Side-chain recognition between a helical minibinder and a MerR family regulator

The target was a bacterial transcriptional regulator of the MerR family, possibly a single domain of the full protein.

Target sequence: MIQRLLNEENLLIGISELSEIAEVSPRQLRYWEEKGYISSIAKDANGPRKYRLHTVVKVHWIKRFLDEGYTLQSAVEKAEEQHRNVGMTKKIFSQMFHGISEVCPNYVAIDLGDFDEEQKLYVVFNETTEVSEYLLIPKDADVSDELKKRK

The site combined a largely nonpolar helical surface, including target V86, M88, T89, I92 and F93, with a strand and loop region around F115, L121 and Y134. Target H60, W61 and R64 formed a polar patch, and another flank ran from I2 to I21. The binder was a 64-residue protein with two helices.

Starting binder: SRKEKQKKLEEFIEAIIKLLEQEKELIRSIEEGASKEKIINEAIEIYDLMPDVYKAYVAYKNAN

Its first helix lay against the target's strands and F93. The second ran along the target's helices, with binder D48 engaging the polar patch and binder M50 and Y54 on either side of target T89. All structures and effects on binding described here came from computation, and none was measured. Each trial was built on the best design so far, the incumbent, and compared with it.

The first trial, L26I/Y57V, was predicted to leave binding essentially unchanged. In the binder's first helix, I26 kept the leucine's contact with target I2 but lost L6. In the second, V57 still touched target I92 and exchanged M96 for F93. Smaller or reshaped nonpolar side chains seemed tolerable here, but the starting design remained the incumbent.

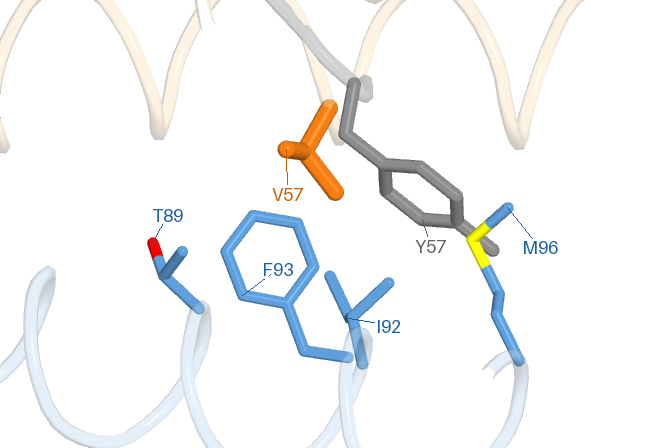
Binder Y57V near target T89, I92, F93 and M96, with the old side chain gray, the new one orange and target residues blue. Throughout, dashed lines are the polar contacts of just the one model drawn; only those that persist from model to model count as bonds in the text.

L20Y/L26M was likewise expected to have little effect on affinity and was not kept. Binder L20 had only grazed target F93 and I110, whereas the tyrosine reached F125. M26 lost steady contact with the target. A gain may have offset a loss, or neither may have mattered much.

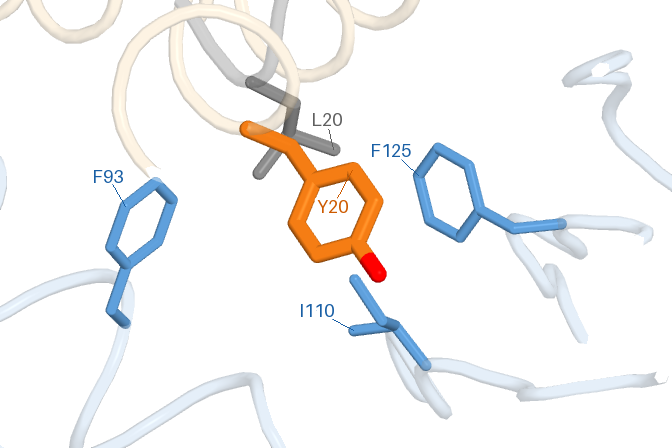
Binder L20Y with target F93, I110 and F125.

R2K/M50V was predicted to destabilize the complex severely. No reliable bound arrangement emerged, so new contacts could not be assessed. Binder R2 had merely brushed target Q119, but M50, in the second helix, had lain against target V86, T89 and K90 and made a backbone hydrogen bond to T89. Shortening this well-engaged side chain was the likelier cause, and the pair was discarded.

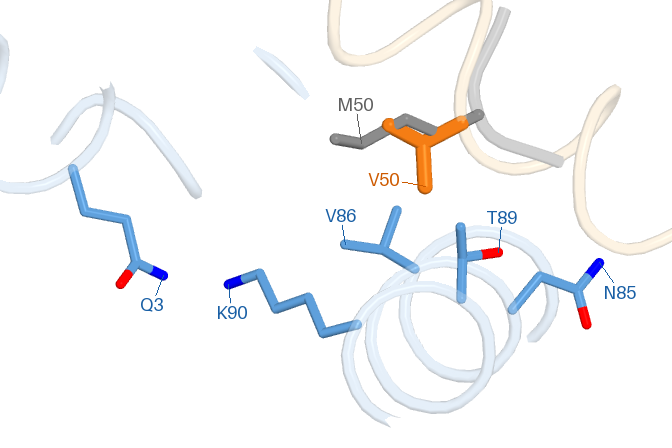
Binder M50V with target V86, T89 and K90.

A large predicted loss of affinity followed L20F/Y54E, which was also rejected. Binder F20 settled against target I110. Binder Y54 had covered target N85, M88 and I92, but glutamate retained only M88 and the backbone hydrogen bond to T89. Putting a charge in place of a broad ring on this mostly nonpolar surface was plausibly costly. Binder E37 also came close to the similarly charged target E20.

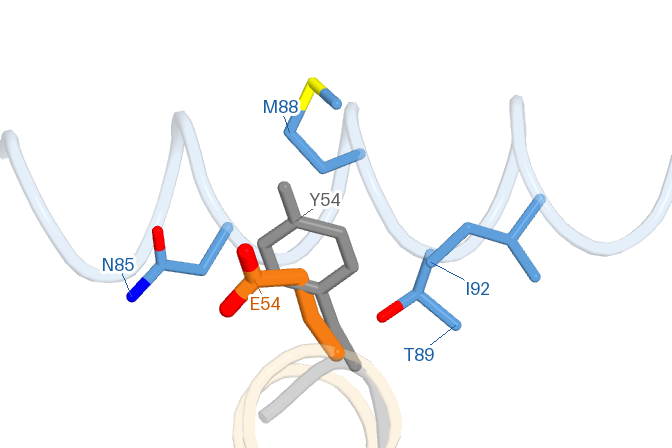
Binder Y54E with target N85, M88, T89 and I92.

With F12Y/K36L, predicted binding hardly moved, and the incumbent stood. Binder F12 had scarcely reached target M96, while Y12 rested on L112. Early in the second helix, binder K36 had packed against target L11 and hydrogen-bonded to the L12 backbone. Leucine cannot make that side-chain bond and only skimmed target L11 and I13, so the bond was apparently dispensable or compensated.

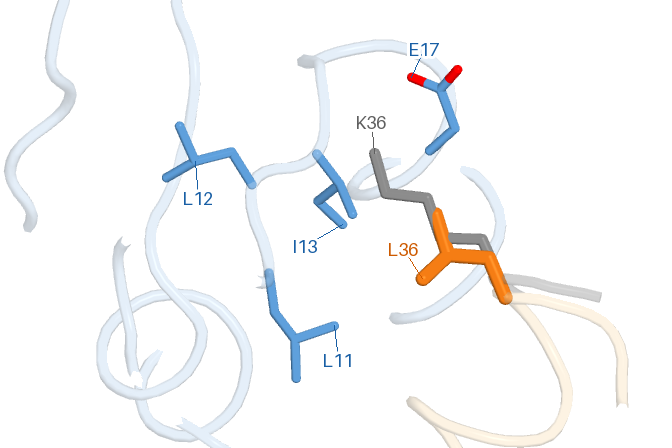
Binder K36L with target L11, L12, I13 and E17.

L20F/Y60F was predicted to stabilize the complex. Binder F20 now packed against target F93, which leucine had barely reached, and binder V53 gained contact with the same ring. Near the end of the second helix, F60 preserved the tyrosine's contact with target F115 without its hydroxyl. Fuller nonpolar coverage of target F93 was a reasonable explanation, although neither replacement was tested alone. Both entered the new incumbent, which also pointed to Y54E as the liability in the earlier pairing with L20F.

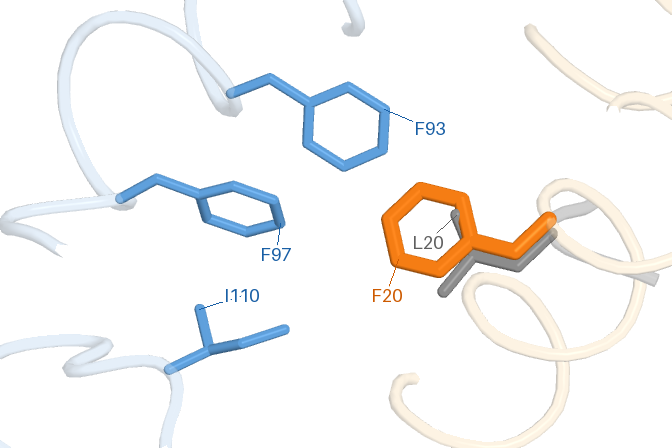
Binder L20F with target F93, F97 and I110.

E10P/V53P was predicted to impair binding drastically, and yielded no trustworthy pose. Binder E10 had touched target Y134, and V53 had packed against T89 and F93. Proline lacks the amide hydrogen that maintains a helix, so placing one in each helix probably disturbed the scaffold as well as these contacts. Neither was retained.

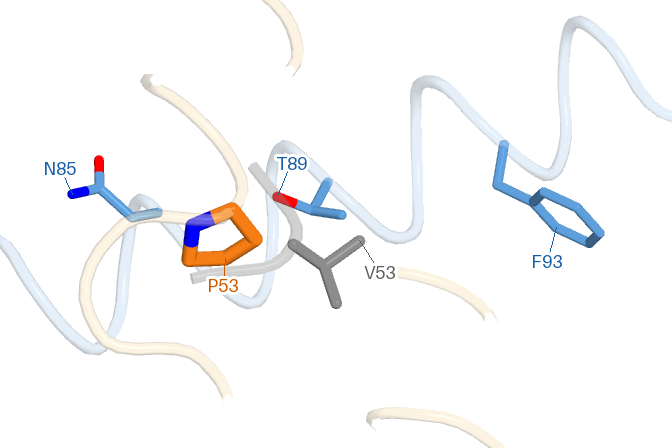
Binder V53P with target N85, T89 and F93.

For P51L/F60R, the expected result was reduced affinity, and the incumbent was kept. Binder L51 maintained the proline's contacts with target Q82, N85 and V86 and added W61. R60, however, left target F115 and only grazed L112 and D114, while the first helix lost contacts with target Y134 and S132. Loss of the aromatic pairing offered one explanation, though the bulkier leucine could also have contributed.

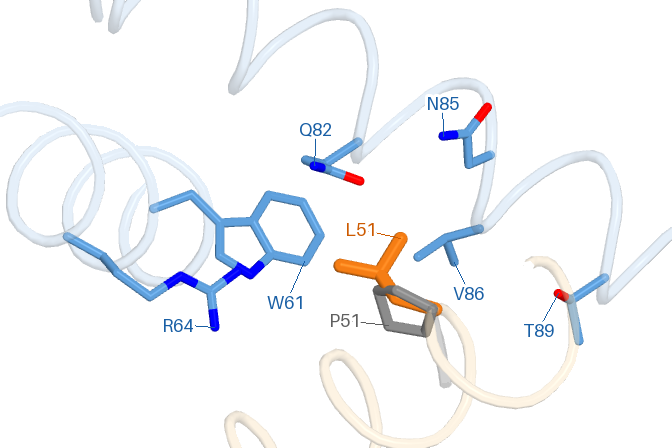
Binder P51L with target W61, Q82, N85 and V86.

I39M/Y54M was predicted to destabilize the complex markedly and was dropped. Binder position 39 barely met target L11 with either side chain. M54 still touched target M88 and I92, but lost N85 and the backbone hydrogen bond to T89. Because methionine is uncharged, the result suggested that position 54 depended on the tyrosine's shape as well as its nonpolar character.

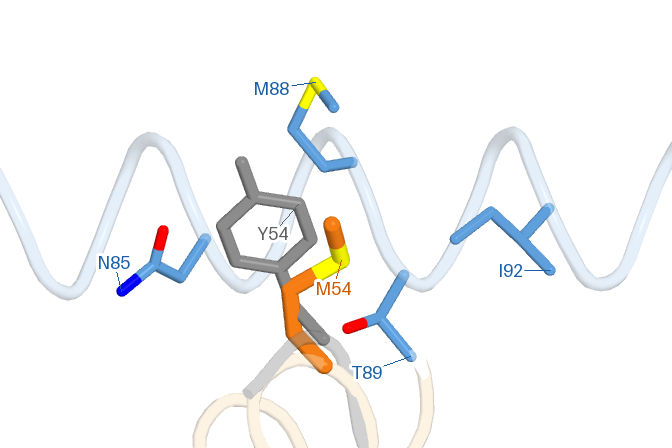
Binder Y54M with target N85, M88, T89 and I92.

No appreciable change in affinity was expected from I16V/I27R. Both replacements lay in the binder's first helix. The shorter V16 still reached target F93, and R27 touched target L5 where isoleucine had made no steady contact. The added contact brought no evident net benefit, and the incumbent stayed.

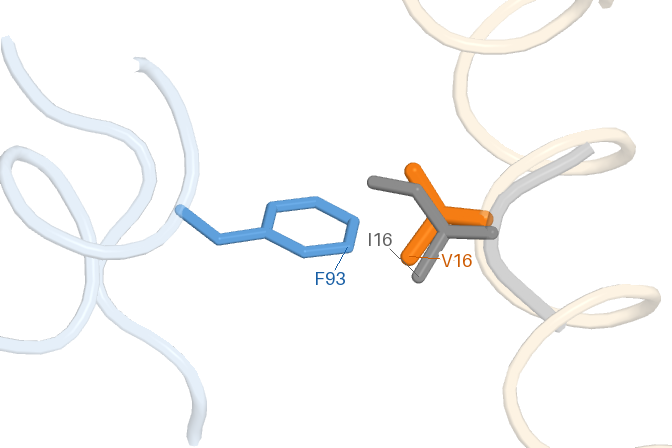
Binder I16V with target F93.

L9H/I30F also left predicted stability about the same and was not adopted. Binder H9 gave up the leucine's packing on target F115, L121 and Y134 for a hydrogen bond to the L112 backbone. F30 touched target L5, as isoleucine had. Other first-helix contacts shifted, including loss of the hydrogen bond from binder Q6 to target Y134, suggesting that the strand region could accept more than one arrangement.

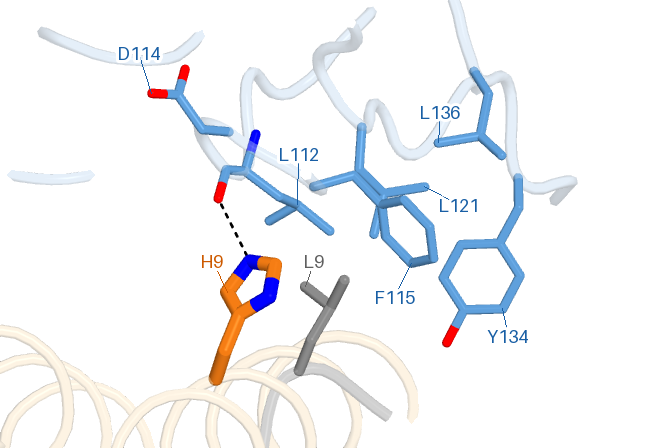
Binder L9H with target L112, F115, L121 and Y134.

N41D/Y57R was predicted to impair binding, so it was set aside. Binder position 41 stayed marginal to target I21. R57 kept the tyrosine's contact with target I92 but lost M96, and nearby binder F60 lost target F115. Since valine had been tolerated at position 57 despite also losing M96, arginine's charge or length was a likelier problem than the missing ring, although N41D could not be excluded.

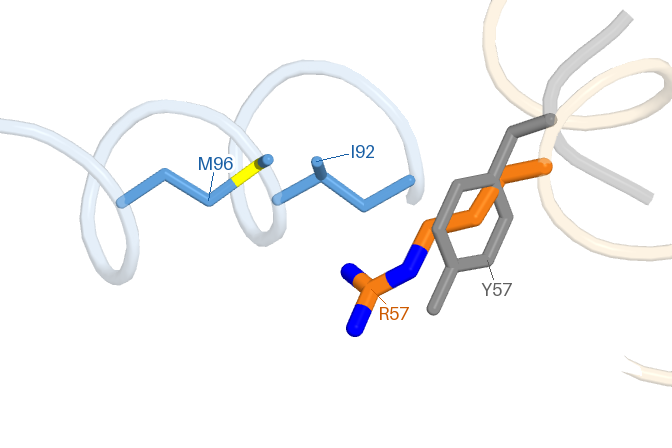
Binder Y57R with target I92 and M96.

V53K/F60E was expected to reduce affinity sharply. Binder V53 had rested on target T89 and F93, and F60 on F115, but neither charged successor held a steady target contact, and the binder shifted its pose. Charged groups are costly to strip of water, which probably made them poor partners for these nonpolar surfaces. The incumbent was unchanged.

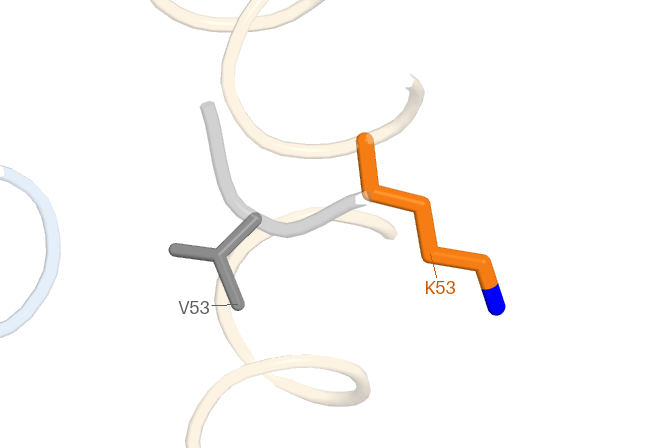
Binder V53K, with the old binder laid onto the new pose and no target residue close enough to be drawn.

L19M/Y54E was predicted to destabilize the complex and was not carried forward. Binder M19 kept the leucine's contact with target F93 and added T89. This time E54 touched target N85, V86 and M88 and hydrogen-bonded to T89 and the backbone of M88 and T89. It again missed target I92, however, and binder M50 lost its backbone bond to T89. The new polar contacts apparently did not make up for the ring.

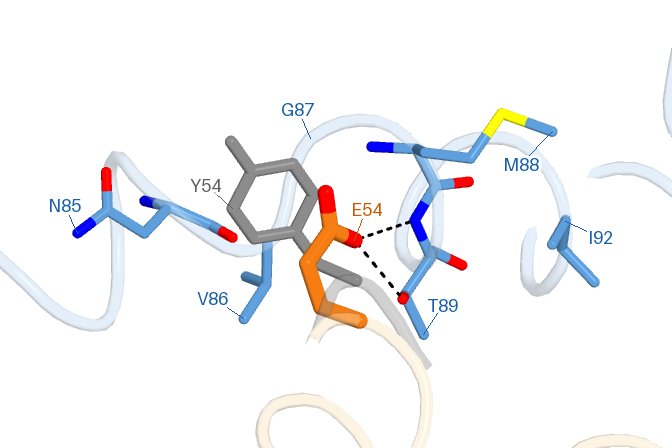
Binder Y54E with target N85, V86, M88, T89 and I92.

I30M/M50I was predicted to impair binding greatly and was rejected. Binder M30 preserved contact with target L5. I50 kept target V86 and T89 but lost K90, and the backbone hydrogen bonds to T89 from both binder positions 50 and 54 disappeared. Isoleucine, like valine, branches close to the backbone, so the two results suggested that this spot needed methionine's slender, flexible reach.

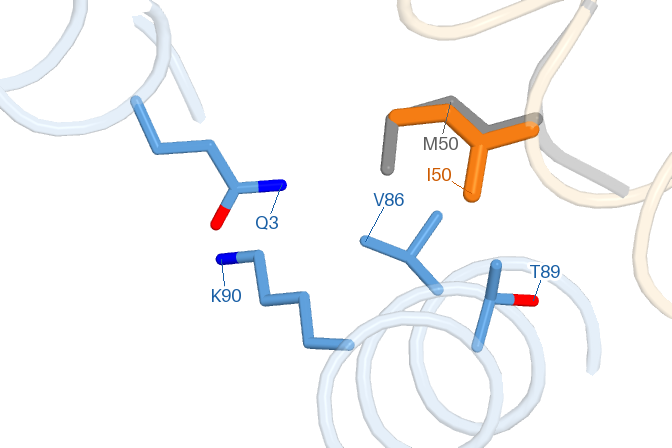
Binder M50I with target V86, T89 and K90.

Reduced affinity was expected for I27M/P51R, leaving the incumbent in place. Binder M27 gained target I2 and L5, although binder L26 lost I2. R51 hydrogen-bonded to target Q82, but gave up N85 and V86 and approached the positive target R64. Repulsion may have outweighed the new bond, and, with the leucine result, this hinted that larger side chains fitted position 51 poorly.

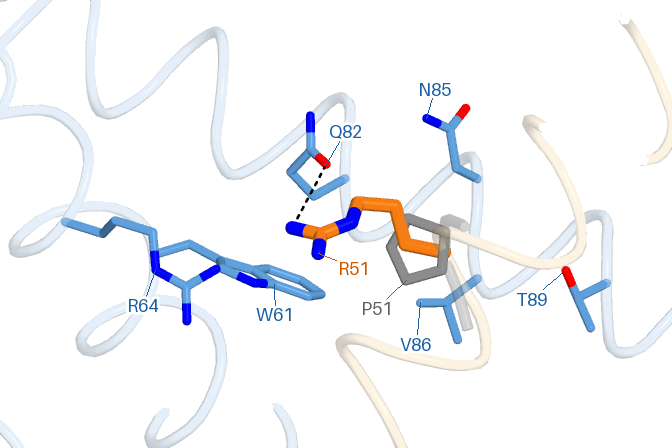
Binder P51R with target R64, Q82, N85 and V86.

E37K/P51A was predicted to improve binding, and both replacements were kept. In the second helix, binder E37 had sat near the negative target E20, and lysine turned that repulsion into a salt bridge. A51 only grazed the proline's former partners, target Q82, N85 and V86, while binder K55 gained a hydrogen bond to Q82 and binder Y47 reached target L53. Charge complementarity was the most direct explanation, but alanine may also have helped by regularizing the helix, and their contributions were not separated.

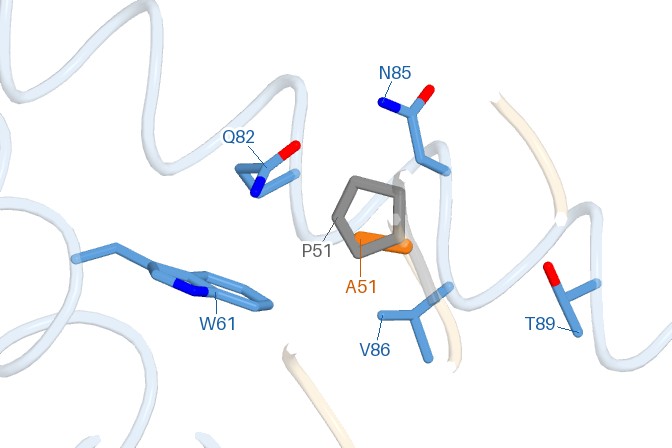
Binder P51A with target W61, Q82, N85 and V86.

This design, carrying L20F/E37K/P51A/Y60F, was the best overall and was predicted to bind better than the start, with a confidently modelled interface.

Final binder: SRKEKQKKLEEFIEAIIKLFEQEKELIRSIEEGASKKKIINEAIEIYDLMADVYKAYVAFKNAN

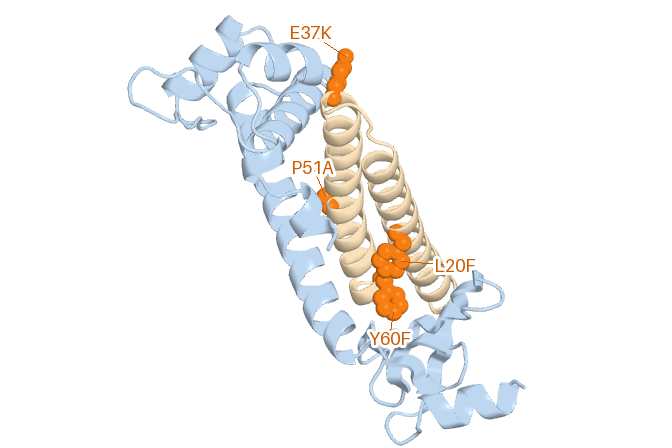
The final complex, with the target pale blue, the binder pale orange and side chains that differ from the start shown as orange spheres.

Taken together, the predictions favored an interface centered on binder M50, V53 and Y54, with methionine, a compact nonpolar residue and tyrosine surrounding target T89 and preserving its backbone-mediated hydrogen bonds. They also favored phenylalanine at binder positions 20 and 60, facing target F93 and F115, an uncharged residue at 57, a small one at 51 and a positive one at 37 opposite target E20, although all of this rested on paired replacements. Binder Y47 and D48 engaged the helical surface and polar patch but were never varied, while much of the first helix tolerated change. The features to avoid were branching near the backbone at binder position 50, loss of the ring at 54, charges at 53, 57 or 60, like charges beside target E20 or R64, and new prolines within the helices.